# Designing a minibinder against a DUF1858 domain-containing protein

The target is a DUF1858 domain-containing protein from Thermotogota.

Target sequence: MRKVIEKIREDTTLKEIMEAHERLERALRKYGFDTCCAKMESLKDACKKKGLDVEKVLEDLNRIVEEINEEERIIREIESQFL

Starting binder sequence: GFQERGEATAPSPFVWRSMTRAARRRYFRLLRLFNHLIRLLRANPGSEELVEAISIVLRRLERHIEHATEIAKSRAAEAAARAKKKGGGAAKNN

The predicted pose of the binder on its target:
């Protein structure tokens, strides 16, 4: 099984996360991260600024990554079969 | 880009305006796939394989719109919060 989006790490920048998929950008906005002016900031540093547990944020974001990758695999399979 | 309304769920104009270009492209990709599968099913009405595929794509369309709706609501809440902090700003409804 091939993944579309790589696992997010604590040193991944907000820019990398938000550019990977709009659902990830939505999740960053839900946490209140500054996706406009501080997007080169690592997830770890952004979490520290907000007082958020980086481990819990990583779990949430990577759950979304897994959902995106699974959805993409399924849609690609349908496209391959019927297009 | 404007699109024809299909038989599938479509986002409201409010939600659509809030969607990113990438999100709109993903919506169109799913919608085109859905419409294609519907045409195939109409040509082969007994296909369980097509029914399953249509169900999967339709659920993905629905989830995509749900996420877009959540984002639109979040953006509206942020705008309301900014207006309140600036002393109620010029957020007039007509």
């Amino acid at each position: 099984m091939r993944k579309v989006i790589e696992k997010i790490r604590e040193d991944t920048t907000l820019k990398e996360i938000m550019e990977a998929h709009e659902r990830l950008e939505r999740a960053l906005r839900k946490y209140g991260f500054d996706t406009c002016c501080a997007k080169m900031e690592s997830l770890k540093d952004a979490c520290k600024k907000k007082g958020l547990d980086v481990e819990k944020v990583l779990e949430d974001l990577n759950r979304i990554v897994e959902e995106i990758n699974e959805e993409e695999r399924i849609i690609r399979e349908i496209e391959s079969q019927f297009l | 880009g404007f699109q024809e309304r299909g038989e599938a769920t479509a986002p409201s104009p409010f939600v659509w305006r809030s969607m990113t270009r990438a999100a709109r492209r993903r919506y169109f990709r799913l919608l085109r796939l859905f419409n294609h599968l519907i045409r195939l099913l109409r040509a082969n009405p007994g296909s369980e394989e097509l029914v399953e595929a249509i169900s999967i794509v339709l659920r993905r369309l629905e989830r995509h719109i749900e996420h877009a709706t959540e984002i639109a609501k979040s953006r509206a809440a942020e705008a309301a919060a900014r207006a309140k902090k600036k002393g109620g700003g010029a957020a007039k409804n007509n």

All structures and binding effects described here are computed predictions, and none is an experimental measurement.

Design 1. How does the starting binder fare on changing Ala23 to Phe and Arg29 to Tyr in helix 3, and Leu50 to Ile in helix 4? Result: It is far inferior by the score, with no reliable binding pose. Binder Ala23 originally rests against target Glu22, Leu50 against target Phe82, and Arg29 forms salt bridges with target Glu72 and Glu79. Tyrosine cannot supply that positive charge, a plausible cost, though any of the changes could contribute.

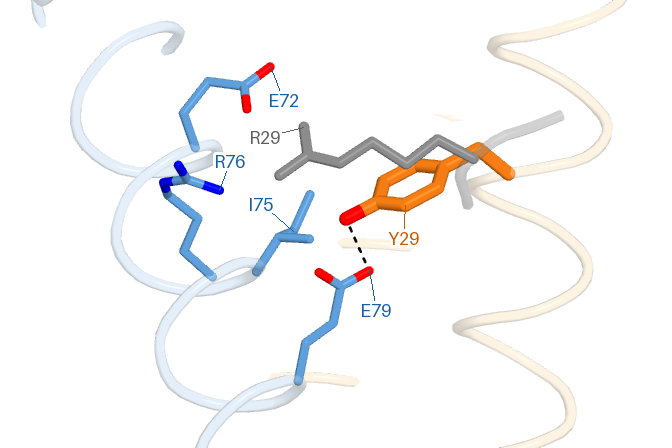
Binder Arg29 to Tyr near target Glu72, Ile75, Arg76 and Glu79, with the old side chain gray, the new one orange and target residues blue. These views use one predicted model apiece and draw its polar contacts as dashes; the description keeps to bonds found in a majority of the models.

Design 2. What follows from changing Ala53 to Asp and Glu78 to Gln, both in helix 4? Result: The score puts this about level with the start, which remains the best design so far. Asp53 keeps alanine's contact with target Ile78 but loses target Phe82. Gln78 gives up the salt bridge to target Arg29, and binder Arg63 loses its bridge to target Glu71. The contacts do not explain why these losses cost so little.

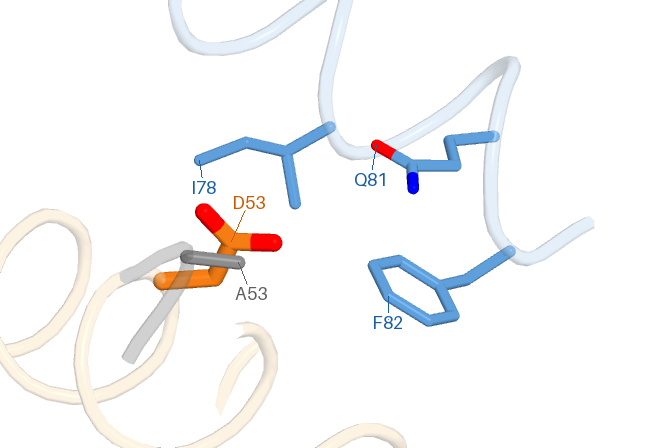
Binder Ala53 to Asp, with target Ile78, Gln81 and Phe82.

Design 3. What if Leu30 in helix 3 becomes Phe and Glu49 in helix 4 becomes Arg? Result: The pair is far inferior by the score, and the binder's placement is uncertain. In the start, Leu30 sits against target Ile75, while Glu49 hydrogen-bonds to target Gln81 and touches target Phe82. The larger ring may crowd Ile75, but its effect cannot be separated from the charge reversal.

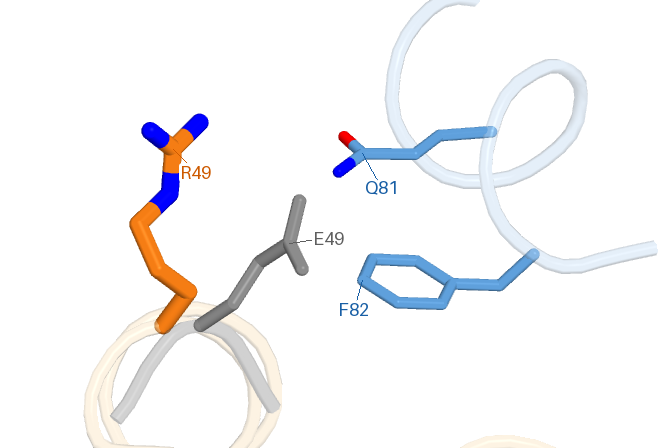
Binder Glu49 to Arg, with target Gln81 and Phe82.

Design 4. How do Glu49 to Gly and Val57 to Phe perform together in helix 4? Result: They are far inferior by the score and yield no dependable pose. Glycine removes the side chain that reaches target Gln81 and tends to loosen helices. Val57 lies against target Ile78, where an aromatic ring may not fit.

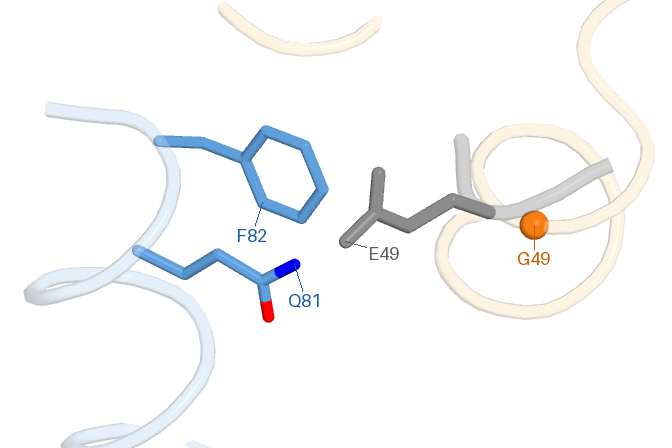
Binder Glu49 to Gly, with target Gln81 and Phe82.

Design 5. What comes of Arg26 to Ala in helix 3, with Glu49 to Ile and Arg63 to Met in helix 4? Result: By the score this is far inferior, and no convincing complex emerges. The new side chains can make neither the salt bridges from binder Arg26 and Arg63 to target Glu22 and Glu71, respectively, nor the hydrogen bond to target Gln81. The combined loss may be too much.

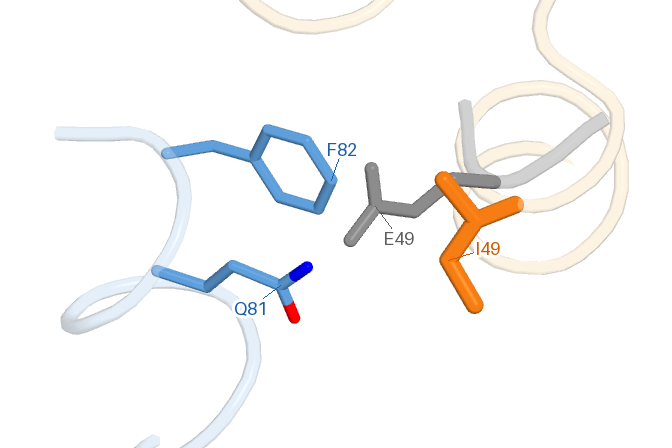
Binder Glu49 to Ile, with target Gln81 and Phe82.

Design 6. How does helix 3 respond to Arg26 to Lys, Arg29 to Ile and Leu33 to Phe? Result: The design is far inferior by the score, without a trustworthy pose. Lysine retains its charge, but isoleucine cannot pair with target Glu72 and Glu79. Phenylalanine also adds bulk where Leu33 fits among target Ile78, Glu79 and Leu83. Lost charge and crowding are both possible causes.

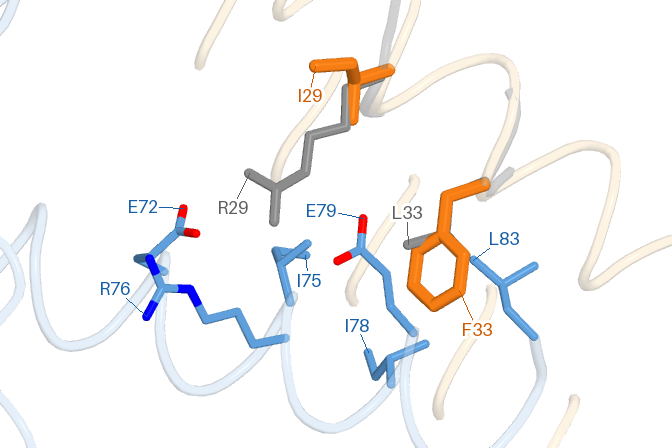
Binder Arg29 to Ile and Leu33 to Phe, with target Glu72, Ile75, Arg76, Ile78, Glu79 and Leu83.

Design 7. What happens when Arg29 to Tyr is combined with Ala53 to Tyr and Arg75 to Glu in helix 4? Result: The combination is far inferior by the score, and its docking is unresolved. Binder Arg75 only grazes target Arg29 in the start, but Ala53 lies against target Ile78 and Phe82, perhaps with room for aspartate and not tyrosine. The charge that pairs with target Glu72 and Glu79 is also gone again.

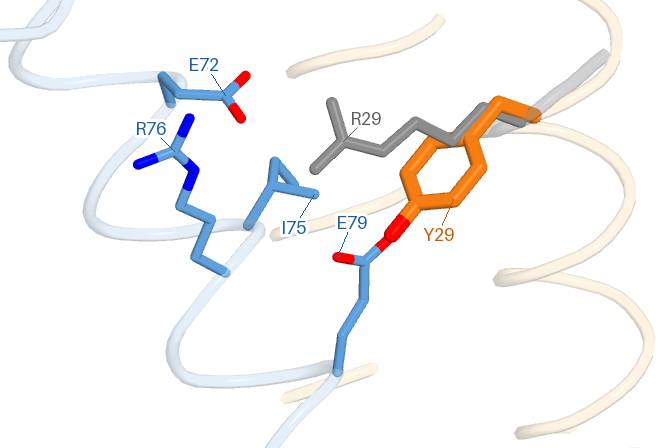
Binder Arg29 to Tyr, with target Glu72, Ile75, Arg76 and Glu79.

Design 8. Where do Glu49 to Phe, Arg63 to Lys and Glu78 to Pro leave the binder? Result: They leave it far inferior by the score, with no reliable placement. Phenylalanine cannot replace the hydrogen bond to target Gln81, although lysine could still pair with target Glu71. Since design 2 tolerates losing the bridge from binder Glu78 to target Arg29, any harm from proline more likely comes from distorting helix 4.

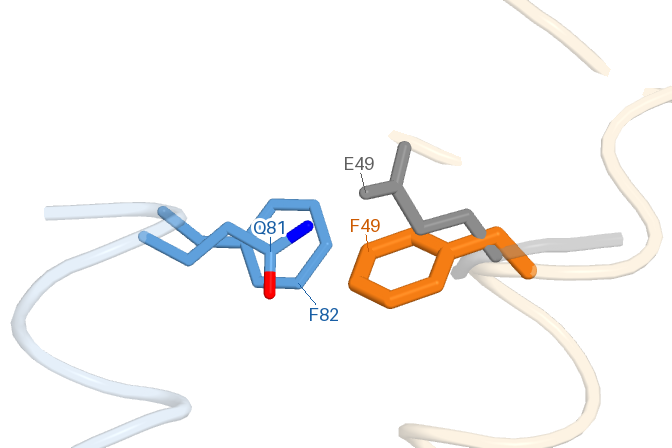
Binder Glu49 to Phe, with target Gln81 and Phe82.

Design 9. What is the effect of Arg26 to Glu, Leu50 to Val and Glu78 to Arg? Result: The score rates this far inferior. Binder Glu26 loses arginine's contacts with target His21 and Glu22 and sits near the similarly charged target Glu72. Arg78 loses the bridge to target Arg29, while Val50 still touches target Phe82. The binder gains some packing, including Ile56 against target Ile74, but the charge reversals probably outweigh it.

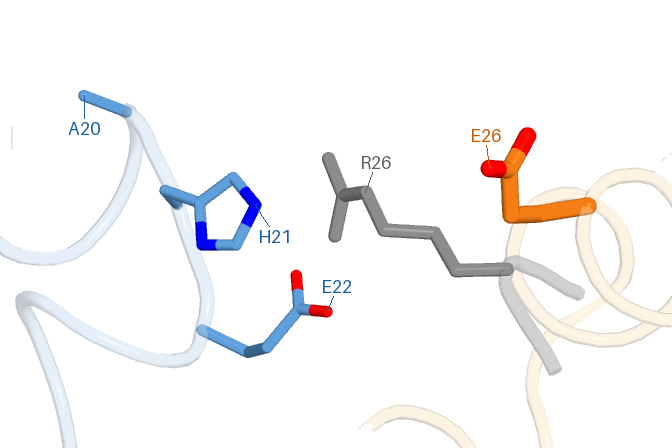
Binder Arg26 to Glu, with target Ala20, His21 and Glu22.

Design 10. How does the binder do on changing Glu49 to Gln and Glu78 to Pro? Result: It is far inferior by the score and finds no dependable pose. Glutamine resembles glutamate in size and could still hydrogen-bond to target Gln81. Proline, which lacks the backbone hydrogen a helix needs, is the likelier culprit, though it is not tested alone.

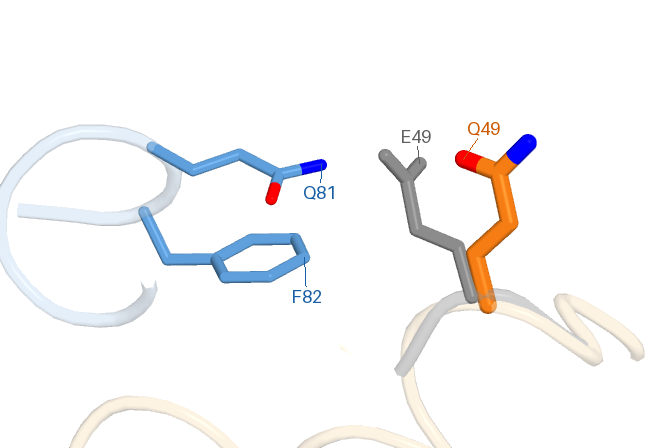
Binder Glu49 to Gln, with target Gln81 and Phe82.

Design 11. What about the neighboring changes Glu49 to Leu and Leu50 to Thr? Result: These are far inferior by the score, leaving the binding position in doubt. Both original side chains touch target Phe82. Leucine gives up the hydrogen bond to target Gln81, and the smaller, more polar threonine probably covers the Phe82 ring less well.

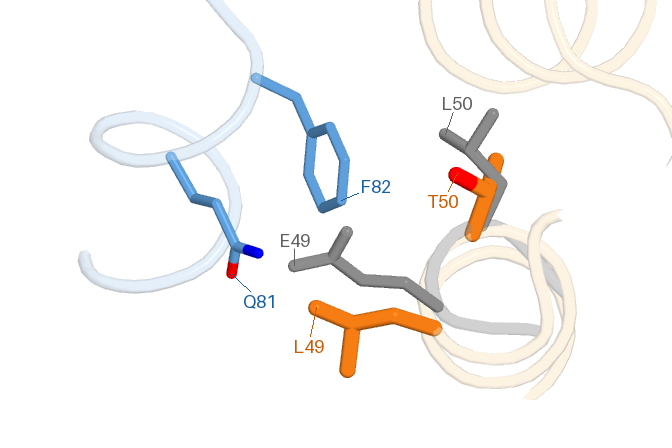
Binder Glu49 to Leu and Leu50 to Thr, with target Gln81 and Phe82.

Design 12. How do His36 to Phe in helix 3, and Glu49 to Val and Val57 to Trp in helix 4, work out? Result: By the score they are far inferior, and no credible pose appears. His36 touches target Leu83 and hydrogen-bonds to the backbone of target Phe82. Phenylalanine cannot make that bond, nor valine the one to target Gln81. As in design 4, a large ring at position 57 may crowd target Ile78.

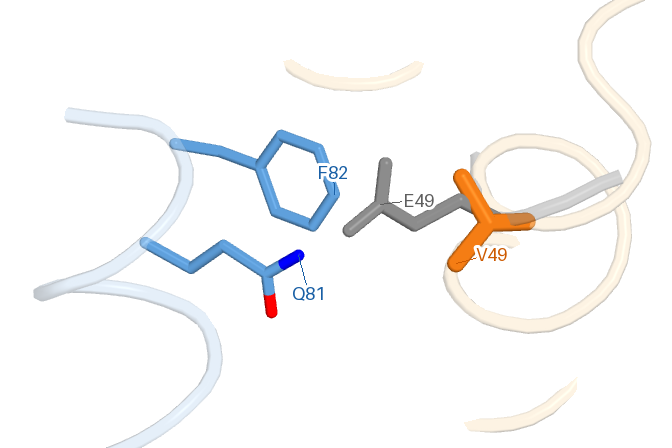
Binder Glu49 to Val, with target Gln81 and Phe82.

Design 13. What follows from Leu37 to Glu in helix 3 and Arg75 to Tyr in helix 4? Result: The design is far inferior by the score and docks differently, with neither new residue keeping steady contact with the target. Leu37 originally packs against target Ile78 and Phe82, whereas Arg75 is peripheral. Putting a charge into that hydrophobic contact is the likelier cause.

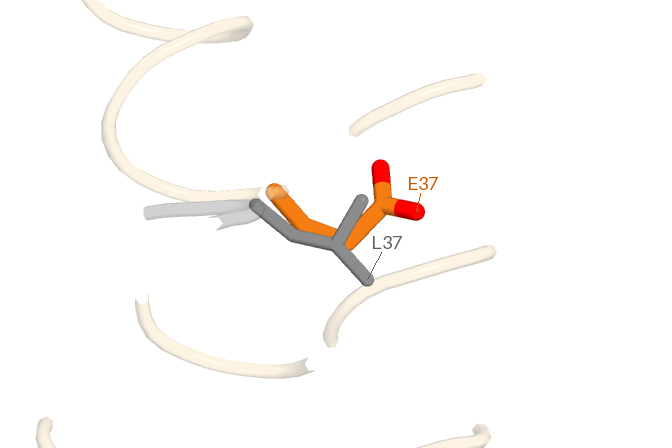
Binder Leu37 to Glu, with no target residue close enough to be drawn.

Design 14. What if Leu37 becomes Gln and Arg60, in helix 4, becomes Asn? Result: This is far inferior by the score, again in a different pose. Asn60 loses arginine's salt bridge to target Glu71 and its packing on target Ile75, and Gln37 also has no lasting target contact. Taken with design 13, this suggests that position 37 needs a nonpolar side chain.

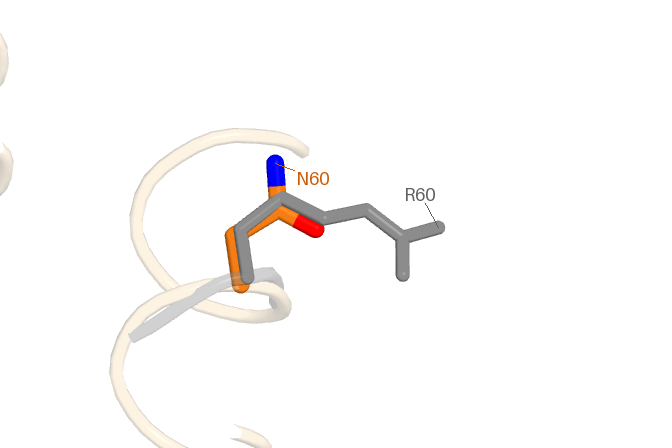
Binder Arg60 to Asn, with no target residue close enough to be drawn.

Design 15. How does helix 4 take His64 to Leu, His67 to Gln and Ser74 to Glu? Result: The design is roughly equal by the score, so the start remains the best design so far. Gln67 still touches target Arg23 but loses histidine's hydrogen bond, and Leu64 loses a faint contact with target Glu22. Glu74 turns a glancing contact with target Arg26 into a salt bridge, which may offset those losses.

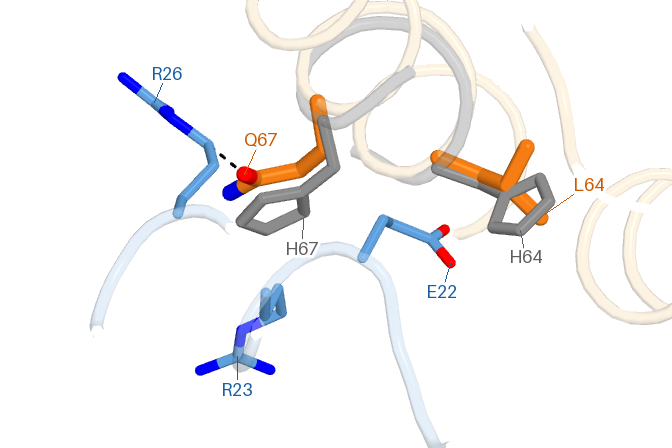
Binder His67 to Gln and His64 to Leu, with target Glu22, Arg23 and Arg26.

Design 16. What comes of changing Glu49 to Ser and Arg75 to Lys? Result: The pair is superior by the score, and both changes are carried forward in the best design so far. Ser49 only brushes target Gln81 and Phe82, so glutamate's hydrogen bond is dispensable here. Lys75 packs against target Arg29, which arginine merely grazed, and binder Ile71 gains contact with target Glu25. Closer packing along this stretch of helix 4 may explain the gain, but neither change is isolated.

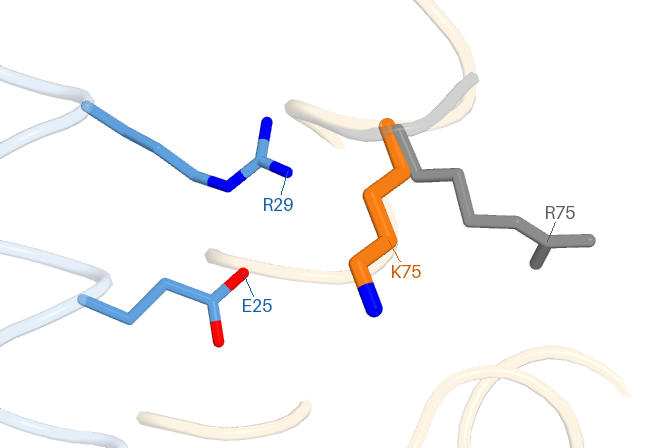
Binder Arg75 to Lys, with target Glu25 and Arg29.

Design 17. Building on design 16, what do Arg60 to Ala, His67 to Asp and Ala68 to Val do in helix 4? Result: They are superior by the score, and all three are kept in the best design so far. Asp67 replaces a hydrogen bond to target Arg26 with a salt bridge and still touches target Arg23. Ala60 touches target Glu71 without arginine's bridge, and Val68 newly grazes target Glu22. Binder Arg26 leaves target His21 and Glu22 to pair with target Glu71 and Glu72. Target Glu22 loses a hydrogen bond from binder His64 but gains a backbone one with binder Ala23. Better charge matching plausibly helps, though the credit belongs to the set.

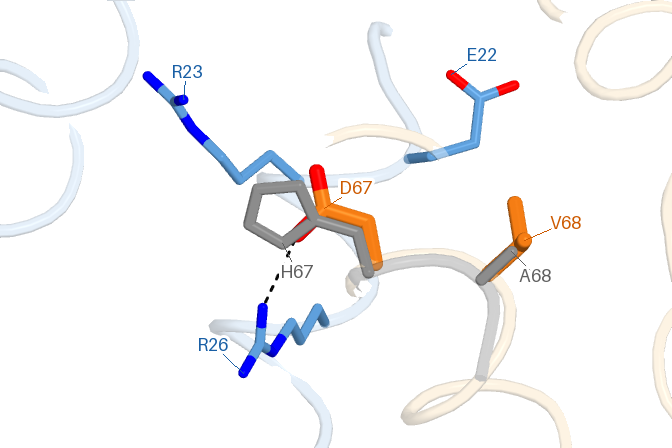
Binder His67 to Asp and Ala68 to Val, with target Glu22, Arg23 and Arg26.

Design 18. How does design 17 respond to Arg26 to Ala and Leu40 to Met in helix 3, with Ser74 to Asp in helix 4? Result: The score is about unchanged, and the changes are not kept. Ala26 loses the bridges to target Glu71 and Glu72, Met40 preserves contact with target Phe82, and Asp74 touches target Arg29 without serine's hydrogen bond. Binder Arg29 gains contact with target Met1, while binder Ala23 loses its backbone hydrogen bond. The contacts leave the tie unexplained, but binder Arg26 appears dispensable in this setting.

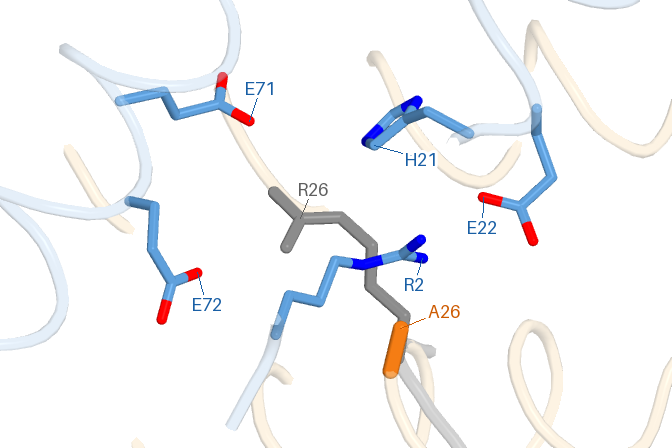
Binder Arg26 to Ala, with target Arg2, His21, Glu22, Glu71 and Glu72.

Design 19. What happens to design 17 on changing Ala60 to Phe and Glu66 to Asp in helix 4? Result: The two designs are comparable by the score, and neither change is kept. Phe60 extends contact from target Glu71 to target Ile74 and Ile75, but binder Ile56 loses Ile74. Asp66 retains the bridge to target Arg26 with less packing. Binder Arg26 returns from target Glu71 and Glu72 to target His21 and Glu22. The gains and losses seem to cancel.

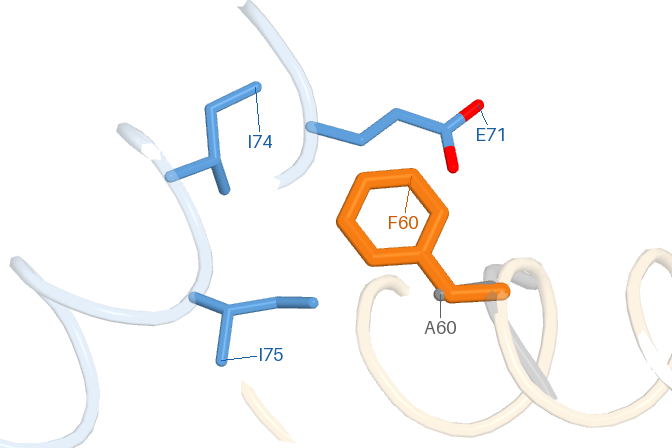
Binder Ala60 to Phe, with target Glu71, Ile74 and Ile75.

The best design overall is design 17, which is superior to the start by the score and has a confidently predicted interface. It carries Glu49 to Ser, Arg60 to Ala, His67 to Asp, Ala68 to Val and Arg75 to Lys.

Final binder sequence: GFQERGEATAPSPFVWRSMTRAARRRYFRLLRLFNHLIRLLRANPGSESLVEAISIVLRALERHIEDVTEIAKSKAAEAAARAKKKGGGAAKNN

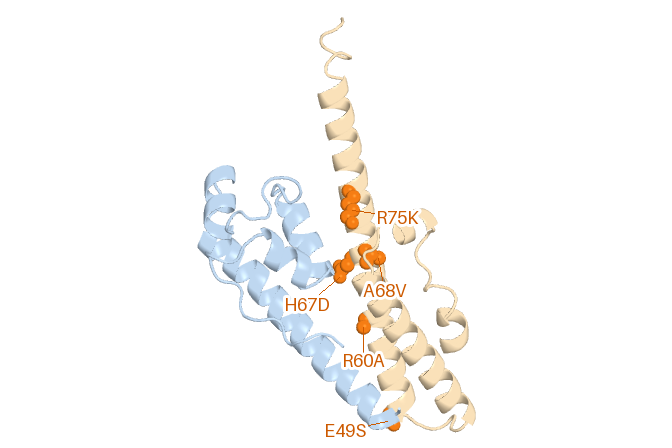
The whole final complex, with the target pale blue, the binder pale orange and the side chains that differ from the start as orange spheres.

The predictions favor a largely nonpolar surface against target Ile74, Ile75, Ile78, Phe82 and Leu83. Binder Leu30, Leu33, Leu37, Leu40, Leu50, Ala53, Ile56 and Val57 supply it, with His36 hydrogen-bonding to the target backbone. Around it they favor complementary charge: binder Arg29 and Arg63 facing target Glu71, Glu72 and Glu79, and acidic residues at binder positions 66 and 67 facing target Arg26. Binder Ile71 and Lys75 add packing against target Arg29. Serine suits position 49, and position 60 accepts alanine or phenylalanine.

Because the changes come in groups, the cautions are inferences. The predictions argue against polar residues at binder position 37, aromatic rings at 30, 33, 53 and 57, uncharged residues at 29, an acid at 26 and proline at 78.